User: The target is a polyketide cyclase from Rhodobacterales.

Target sequence: MSIKQTAHDFCEACDAGKGWDVCKEWCAEDAVFSVQADALAEIKSLAEYTEWAKGLLTPMPEARAEFKSLAVDEDAGRAILYAVFHGTHTADAGNGAPTGRKVSSDYVYVLDFDGPKIRGMTKVWNDVHALTQLGWM

Starting binder: MKWRLSIIEESPTRVRYYATRGLRLLFGAIDLERAKLLSLLTKEGIEEVVRRVFGKAKVRKGMLGFPIFESDADLSAREVIERLREAVAELN

Structure prediction before any mutation:
């Protein structure tokens, strides 16, 4: 399986909120996660990130990811996804009662491979812009 | 900024937690034995876990009825996660 196909399948499962039990198929067991966004500062592994992503479906059960472009740098063993997250806050979560606010939020996943498996992912994301749209601050 | 925490059942052996403070979004899951999960998901169990994490907290109800606990506790995100996991593990 190509790293492009693996990157696509992982990102689709991850952002559909399938969780680590599903997403681990494409990953090294100890795959790491990195992000500059303060919202995610305590997430250090893809296991944790995929569970965080699954958690978004509680306040936003109809959320979806719109994949814009997936590119592969074969020599670097790297795939890069540009995507947009769409959600509406329609259910309770730890952040409070639903507001009906919508979010449209650009993000980039940079996936690094060790052979056929994802060994790590970096997310480039403007958390403040997204959280401001939702009123989550 | 206040910490907010809720804990809900995802499956017979898994709970999801939602802890937030300002920009911090601590969403995750904890696997635990069914007997312990049943103890946790009582009013008394959740309140004991919240007490172990925050000390003092105020309860509010969400639109769907599950409680959301608020606290002024000055804890880092790491401390919240660590205390939560420990409190759940020690619940009888």
């Amino acid at each position: 399986m190509s790293i492009k196909q693996t990157a696509h399948d992982f990102c689709e499962a991850c952002d559909a909120g399938k969780g680590w039990d599903v997403c681990k198929e494409w990953c090294a067991e100890d795959a790491v996660f990195s992000v500059q966004a303060d919202a995610l500062a305590e997430i250090k592994s893809l296991a944790e990130y995929t569970e965080w992503a699954k958690g978004l479906l509680t306040p936003m059960p109809e959320a979806r990811a719109e994949f814009k472009s997936l590119a592969v740098d074969e020599d670097a063993g790297r795939a890069i996804l540009y995507a947009v997250f769409h959600g509406t806050h329609t259910a309770d979560a730890g952040n409070g009662a639903p507001t009906g606010r919508k979010v449209s939020s650009d993000y980039v996943y940079v996936l690094d491979f060790d052979g056929p498996k994802i060994r790590g992912m970096t997310k480039v994301w403007n958390d403040v812009h997204a959280l401001t749209q939702l009123g989550w601050m | 900024m206040k910490w907010r925490l809720s804990i809900i059942e995802e499956s017979p052996t898994r709970v999801r937690y939602y802890a937030t403070r300002g920009l911090r979004l601590l969403f995750g899951a904890i696997d635990l034995e069914r007997a312990k999960l049943l103890s946790l998901l009582t009013k008394e169990g959740i309140e004991e876990v919240v007490r172990r994490v925050f000390g003092k907290a105020k309860v509010r109800k969400g639109m769907l009825g599950f409680p959301i606990f608020e606290s002024d506790a000055d804890l880092s995100a790491r401390e919240v996660i660590e205390r939560l996991r420990e409190a759940v593990a020690e619940l009888n």

Model: Every structure and binding effect described here comes from computation, not experiment.

User: If we swap in p.Leu23Asp and p.Leu64Ala, does the binder hold on differently?

Model: Yes, it is predicted to hold far less well, with no reliable pose, so the parent sequence stands. In the parent's loops, Leu23 rests against target Val128, Leu131 and Met137, and Leu64 against target Asp92. Putting a charge on that hydrophobic patch may be costly, though alanine could contribute too.

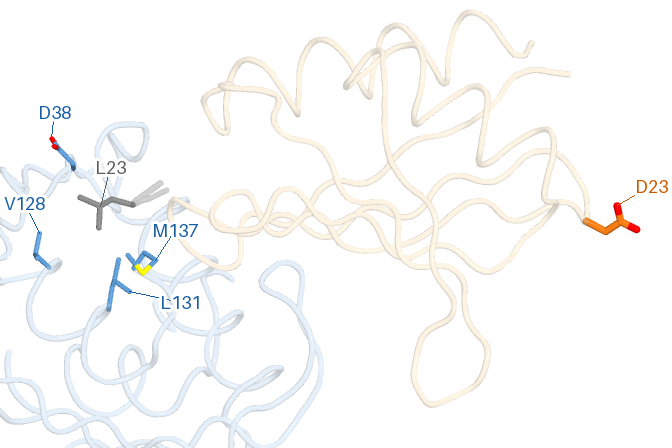
p.Leu23Asp overlaid on the parent pose near target Val128, Leu131 and Met137, with the old side chain gray, the new orange and the target blue. Throughout, dashed lines are the polar contacts of just the one model drawn; a bond that most other predictions lack is treated as absent in the text.

User: What do p.Arg14Phe and p.Arg16Gln do to the complex's strength?

Model: They sharply weaken it in the prediction, leaving placement uncertain. Both strand arginines form salt bridges with target Glu51, and Arg14 also with target Asp21. Neutral replacements cannot pair those charges.

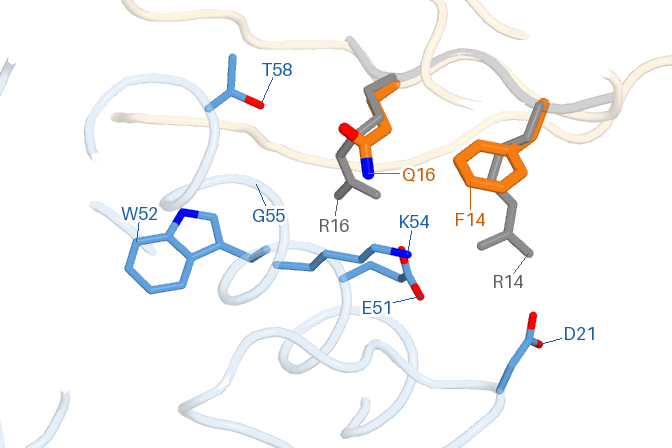
p.Arg14Phe and p.Arg16Gln overlaid on the parent pose near target Asp21 and Glu51.

User: Say we engineer in p.Thr20Ser and p.Arg78Glu. Gain, loss or no change?

Model: A large predicted loss, without a dependable pose. Binder Thr20 only grazes target Gly94 and Asn95, and Arg78 target Glu42. Such light contacts explain little, though Glu78 might repel Glu42.

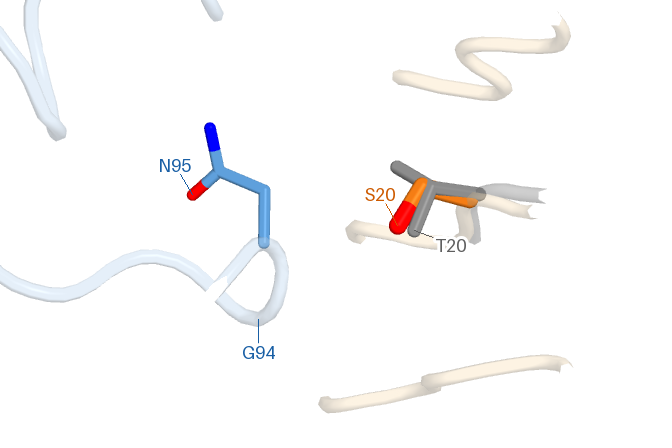
p.Thr20Ser beside target Gly94 and Asn95.

User: With p.Tyr18Glu and p.Gly62Phe, does the binder still hold as well?

Model: No, modelled binding is far poorer and the pose unresolved. Binder Tyr18 covers target Gly55, Thr58 and Ala93, a surface probably ill suited to glutamate. Phenylalanine might also crowd the spot where Gly62 brushes target Asp92.

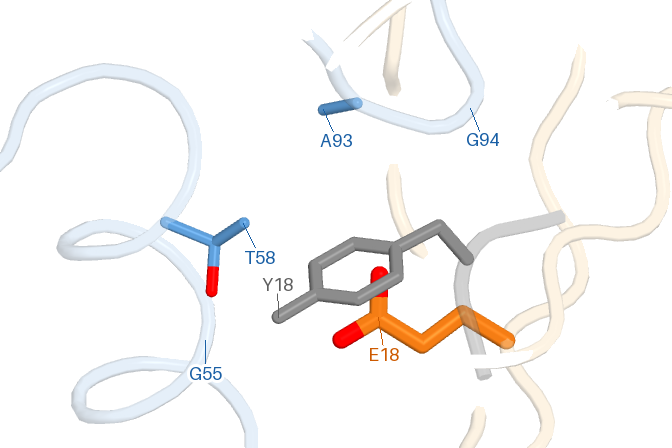
p.Tyr18Glu overlaid on the parent pose near target Gly55, Thr58 and Ala93.

User: Would p.Arg4His and p.Met63Asp strengthen the grip?

Model: Yes, predicted binding strengthens, and this mutant becomes the parent sequence. His4 settles against target Gly94, which arginine only skimmed. Met63 bonded to target Asp92 through its own backbone, whereas Asp63 hydrogen-bonds to Asp92's backbone, despite their like charges. Binder Arg60 gains a salt bridge to Asp92, and Thr20 a bond to Gly94's backbone. Neither substitution can be credited alone.

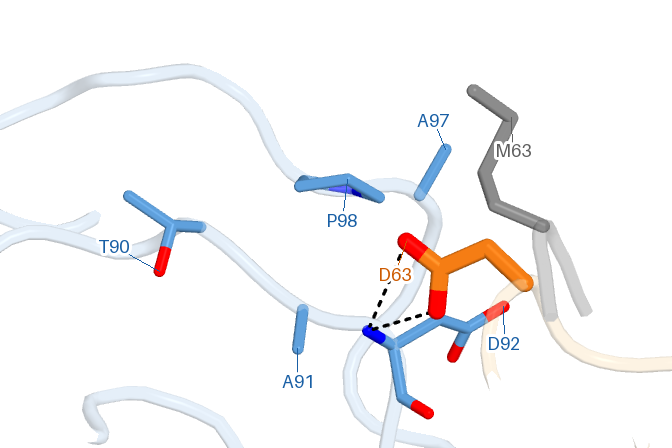
p.Met63Asp beside target Asp92, Ala97 and Pro98.

User: If we introduce p.Glu10Leu, p.Arg24Lys and p.Asp63Phe, does the hold change?

Model: Yes, the predicted hold is far weaker, with no trustworthy pose. Leucine cannot keep Glu10's salt bridge to target Lys54, nor phenylalanine Asp63's side-chain hydrogen bonding. Arg24, hardly reaching target Asp38, seems a lesser suspect.

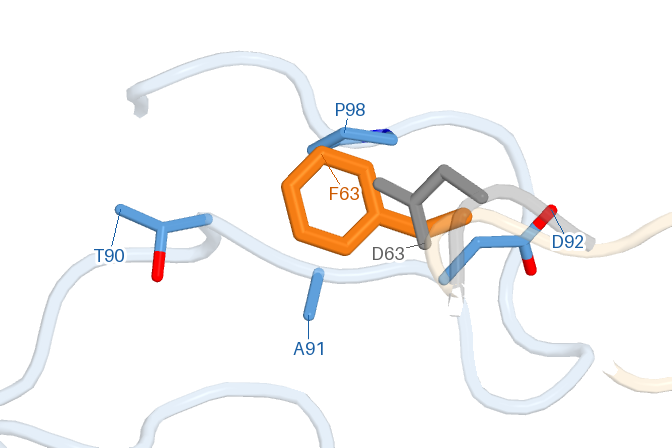
p.Asp63Phe overlaid on the parent pose near target Asp92 and Pro98.

User: What do p.Leu25His, p.Ile68Arg and p.Ala77Pro do to binding?

Model: They weaken it in the model, so the parent sequence stays. His25 keeps leucine's contacts with target Leu131 and Trp136, Arg68 trades packing on target Gly94 for a hydrogen bond, and Pro77 still meets target Glu42. His25 also bonds to Trp136's backbone, but the new bonds may not repay burying polar groups or placing proline in a helix.

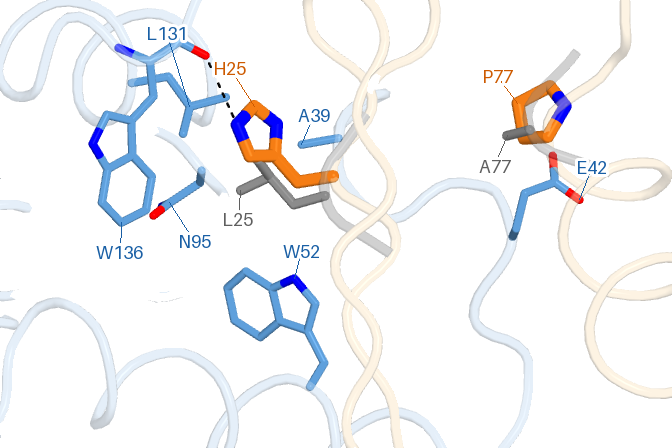
p.Leu25His and p.Ala77Pro with target Glu42, Leu131 and Trp136.

User: Say we add p.Phe27Trp and p.Ala77Tyr. Gain or loss?

Model: A large computed loss. Trp27 retains phenylalanine's packing on target Trp52, Gly55 and Leu56 and adds a hydrogen bond, while Tyr77 still touches target Glu42. Binder Leu23 leaves target Val128, but the contacts hardly explain the drop. Extra bulk may strain the fit.

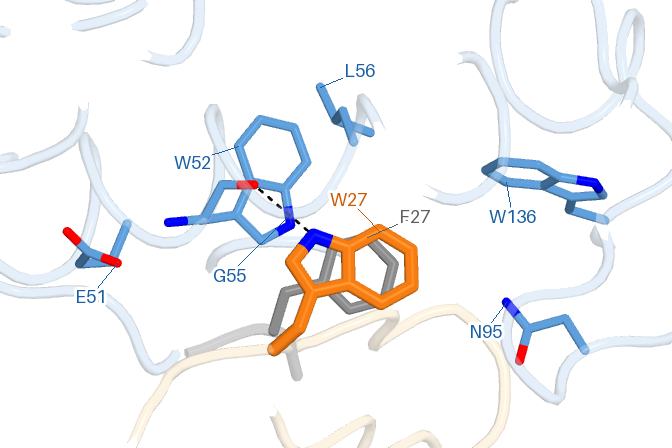
p.Phe27Trp beside target Trp52, Gly55 and Leu56.

User: Does the p.Arg16Pro, p.Ala29Lys mutant hold on as well as before?

Model: No, it is expected to hold far worse, and no clear pose emerges. Proline removes Arg16's salt bridge and hydrogen bond to target Glu51 and may distort the strand. Binder Ala29 has only a faint contact with Glu51 to lose.

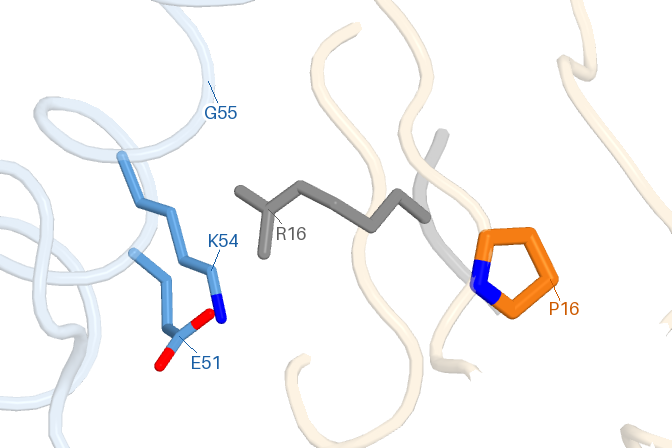
p.Arg16Pro overlaid on the parent pose near target Glu51 and Lys54.

User: Would p.His4Asn and p.Leu23Tyr tighten the grip?

Model: Yes, greatly in the prediction, making this the parent sequence. Asn4 touches target Gly94 as histidine did. Tyr23 keeps target Leu131 and Met137, exchanges Val128 for Asp38 and Ala39, and forms a backbone-to-backbone hydrogen bond with Trp136. The broader ring plausibly seats the loop better, although it is not tested alone.

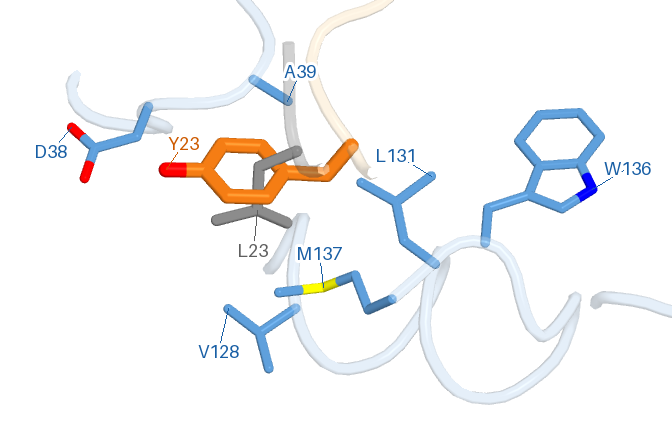
p.Leu23Tyr among target Asp38, Ala39, Leu131, Trp136 and Met137.

User: If we swap in p.Phe27Tyr, p.Asp63Pro and p.Leu64Glu, is the hold different?

Model: Yes, it is modelled as far weaker, with no convincing pose. Tyr27 brings a hydroxyl toward target Trp52 and Leu56, Pro63 cannot reproduce the bond to target Asp92, and Glu64 puts charge where leucine meets target Ala91. Any could be responsible.

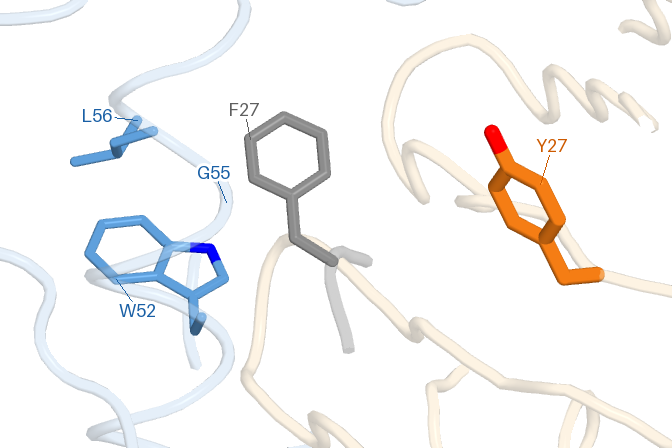
p.Phe27Tyr overlaid on the parent pose near target Trp52, Gly55 and Leu56.

User: What do p.Asn4Leu, p.Ala77Ser and p.Arg78Glu do to the complex?

Model: They are predicted to weaken it greatly. Leu4 extends from target Gly94 to Asn95, and Ser77 keeps touching target Glu42. However, Glu78 forfeits the salt bridge Arg78 now makes with Glu42, and binder Tyr23 loses its bond to target Trp136, perhaps outweighing the added packing.

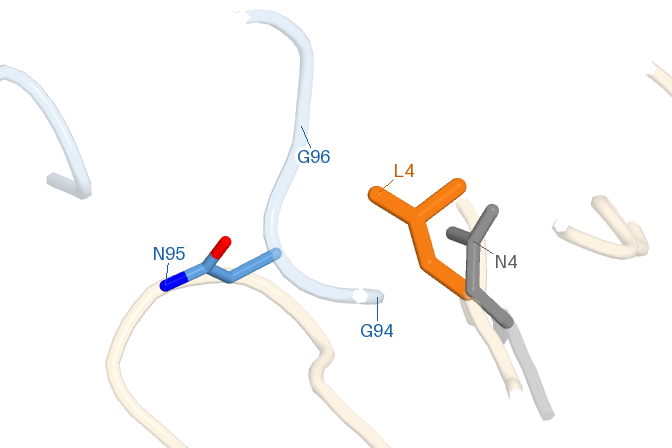
p.Asn4Leu beside target Gly94, Asn95 and Gly96.

User: Say we make p.Arg60Glu, p.Leu64Ala and p.Asn92Ser. Gain or loss?

Model: A heavy predicted loss. Glu60 gives up the salt bridge to target Asp92, and Ala64 no longer reaches target Ala91, probably loosening the hold on that loop. Binder position 92 makes no lasting contact either way.

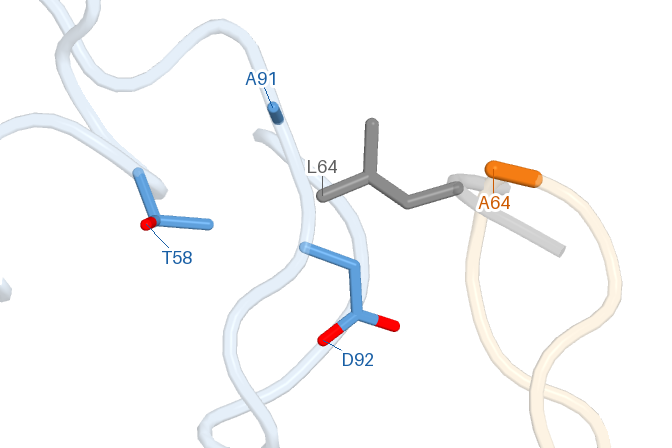
p.Leu64Ala near target Thr58, Ala91 and Asp92.

User: With p.Arg16His and p.Arg60Lys, does it still hold as well?

Model: No, computed binding falls steeply and placement is unreliable. The arginines pair with target Glu51 and Asp92, respectively. Histidine is shorter and mostly neutral, while lysine keeps the charge but offers fewer hydrogen bonds.

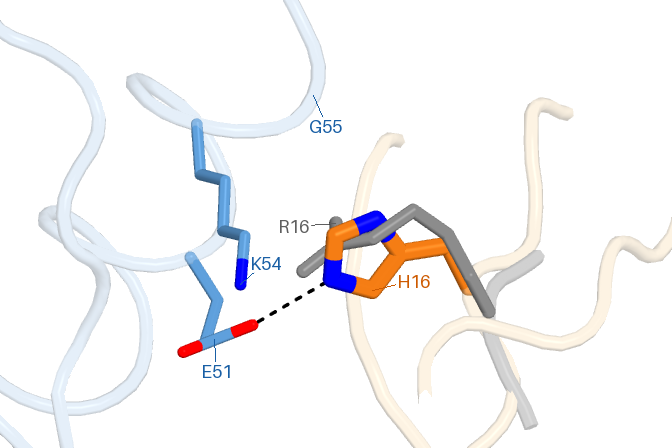
p.Arg16His overlaid on the parent pose near target Glu51 and Lys54.

User: Would p.Arg24Glu and p.Leu64Tyr strengthen the grip?

Model: No, the predicted grip weakens greatly. Tyr64 touches target Ala91 as leucine does, but Glu24 loses arginine's bond to target Asp38's backbone, and neighboring Tyr23 loses its bond to target Trp136. Negative charge near Asp38 may unsettle this stretch.

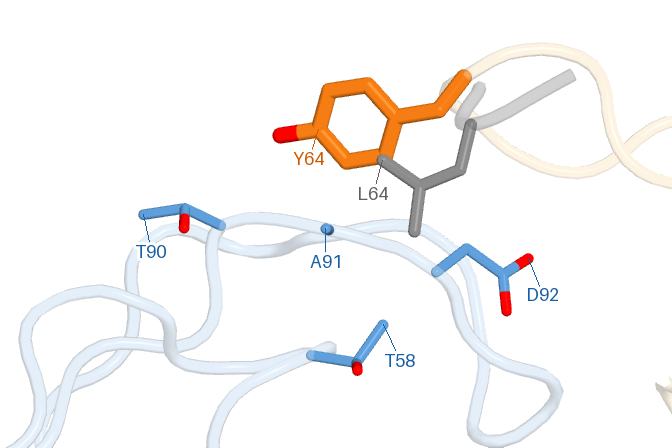
p.Leu64Tyr near target Thr90, Ala91 and Asp92.

User: If we introduce p.Tyr23His and p.Phe27Leu, does the hold change?

Model: Yes, it is expected to be far weaker. His23 loses tyrosine's packing and merely brushes target Trp136, while Leu27 gives up target Gly55 and Leu56 and scarcely reaches Trp52. The smaller side chains apparently leave both patches poorly covered.

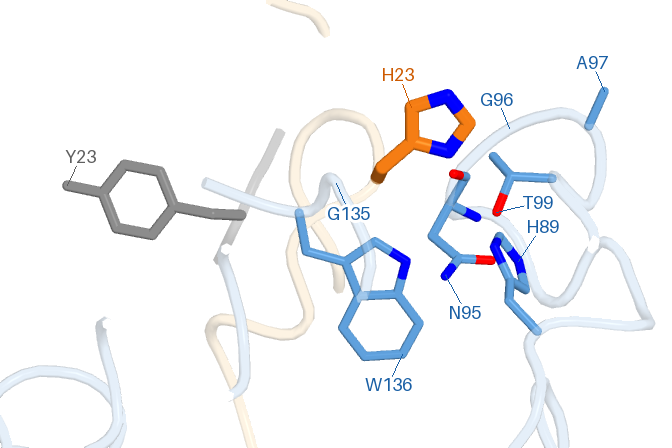
p.Tyr23His near target Gly135 and Trp136, with the old binder overlaid on the new pose.

User: What do p.Tyr18Leu, p.Tyr23Trp and p.Arg85Tyr do to binding?

Model: They strengthen it in the prediction, and all are kept. Leu18 retains packing on target Thr58 and Ala93 without tyrosine's hydrogen bond, suggesting that bond is dispensable. Trp23 loses target Leu131 but keeps Asp38, Ala39, Met137 and the backbone bond to Trp136. Binder position 85 has no stable target contact before or after. Thr20 gains contact with target Asn95, but the source of the improvement is unclear.

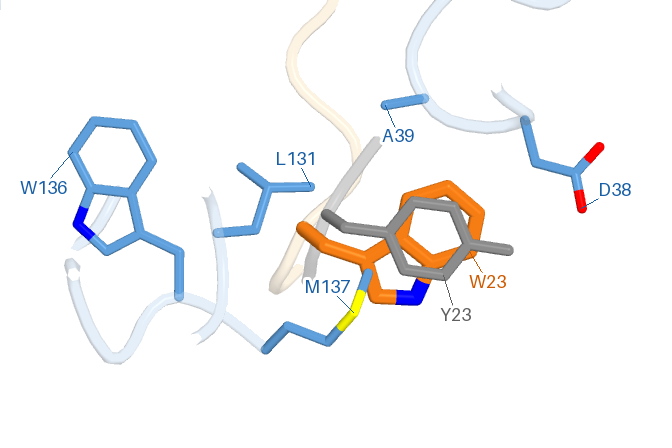
p.Tyr23Trp among target Asp38, Ala39, Trp136 and Met137.

User: Which design is best overall?

Model: That last mutant, carrying p.Arg4Asn, p.Tyr18Leu, p.Leu23Trp, p.Met63Asp and p.Arg85Tyr relative to the start. Its predicted binding is far better, and its modelled interface is confident.

Final binder: MKWNLSIIEESPTRVRYLATRGWRLLFGAIDLERAKLLSLLTKEGIEEVVRRVFGKAKVRKGDLGFPIFESDADLSAREVIERLYEAVAELN

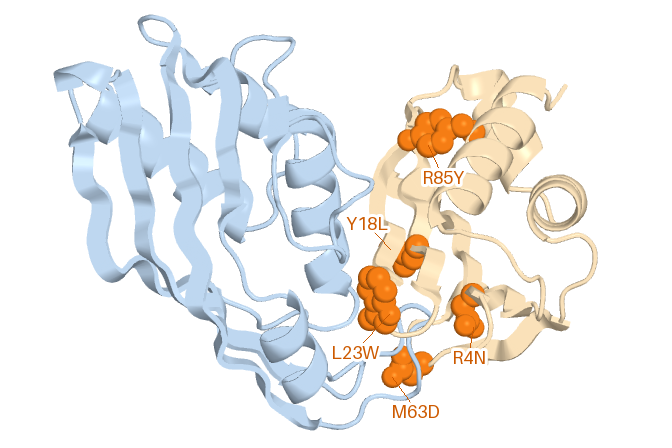
The final complex, with the target pale blue, the binder pale orange and side chains differing from the start as orange spheres.

User: What does this target want from a binder?

Model: Since substitutions come in groups, individual preferences are inferred. The predictions favor a large aromatic at binder position 23 against target Ala39 and Met137, Leu25 against target Trp136, Phe27 against target Trp52, Gly55 and Leu56, and a hydrophobic residue at 18 against target Thr58 and Ala93.

They also favor complementary charges: binder Arg14 and Arg16 for target Glu51, Arg60 for Asp92, Arg78 for Glu42, and Glu10 for Lys54. Binder Asn4, Thr20, Asp63 and Leu64 hold the target loop around Ala91 to Gly94 through hydrogen bonds and packing.

They argue against replacing those arginines, putting acids at binder positions 18, 23 or 24, resizing Phe27, or introducing proline at the interface.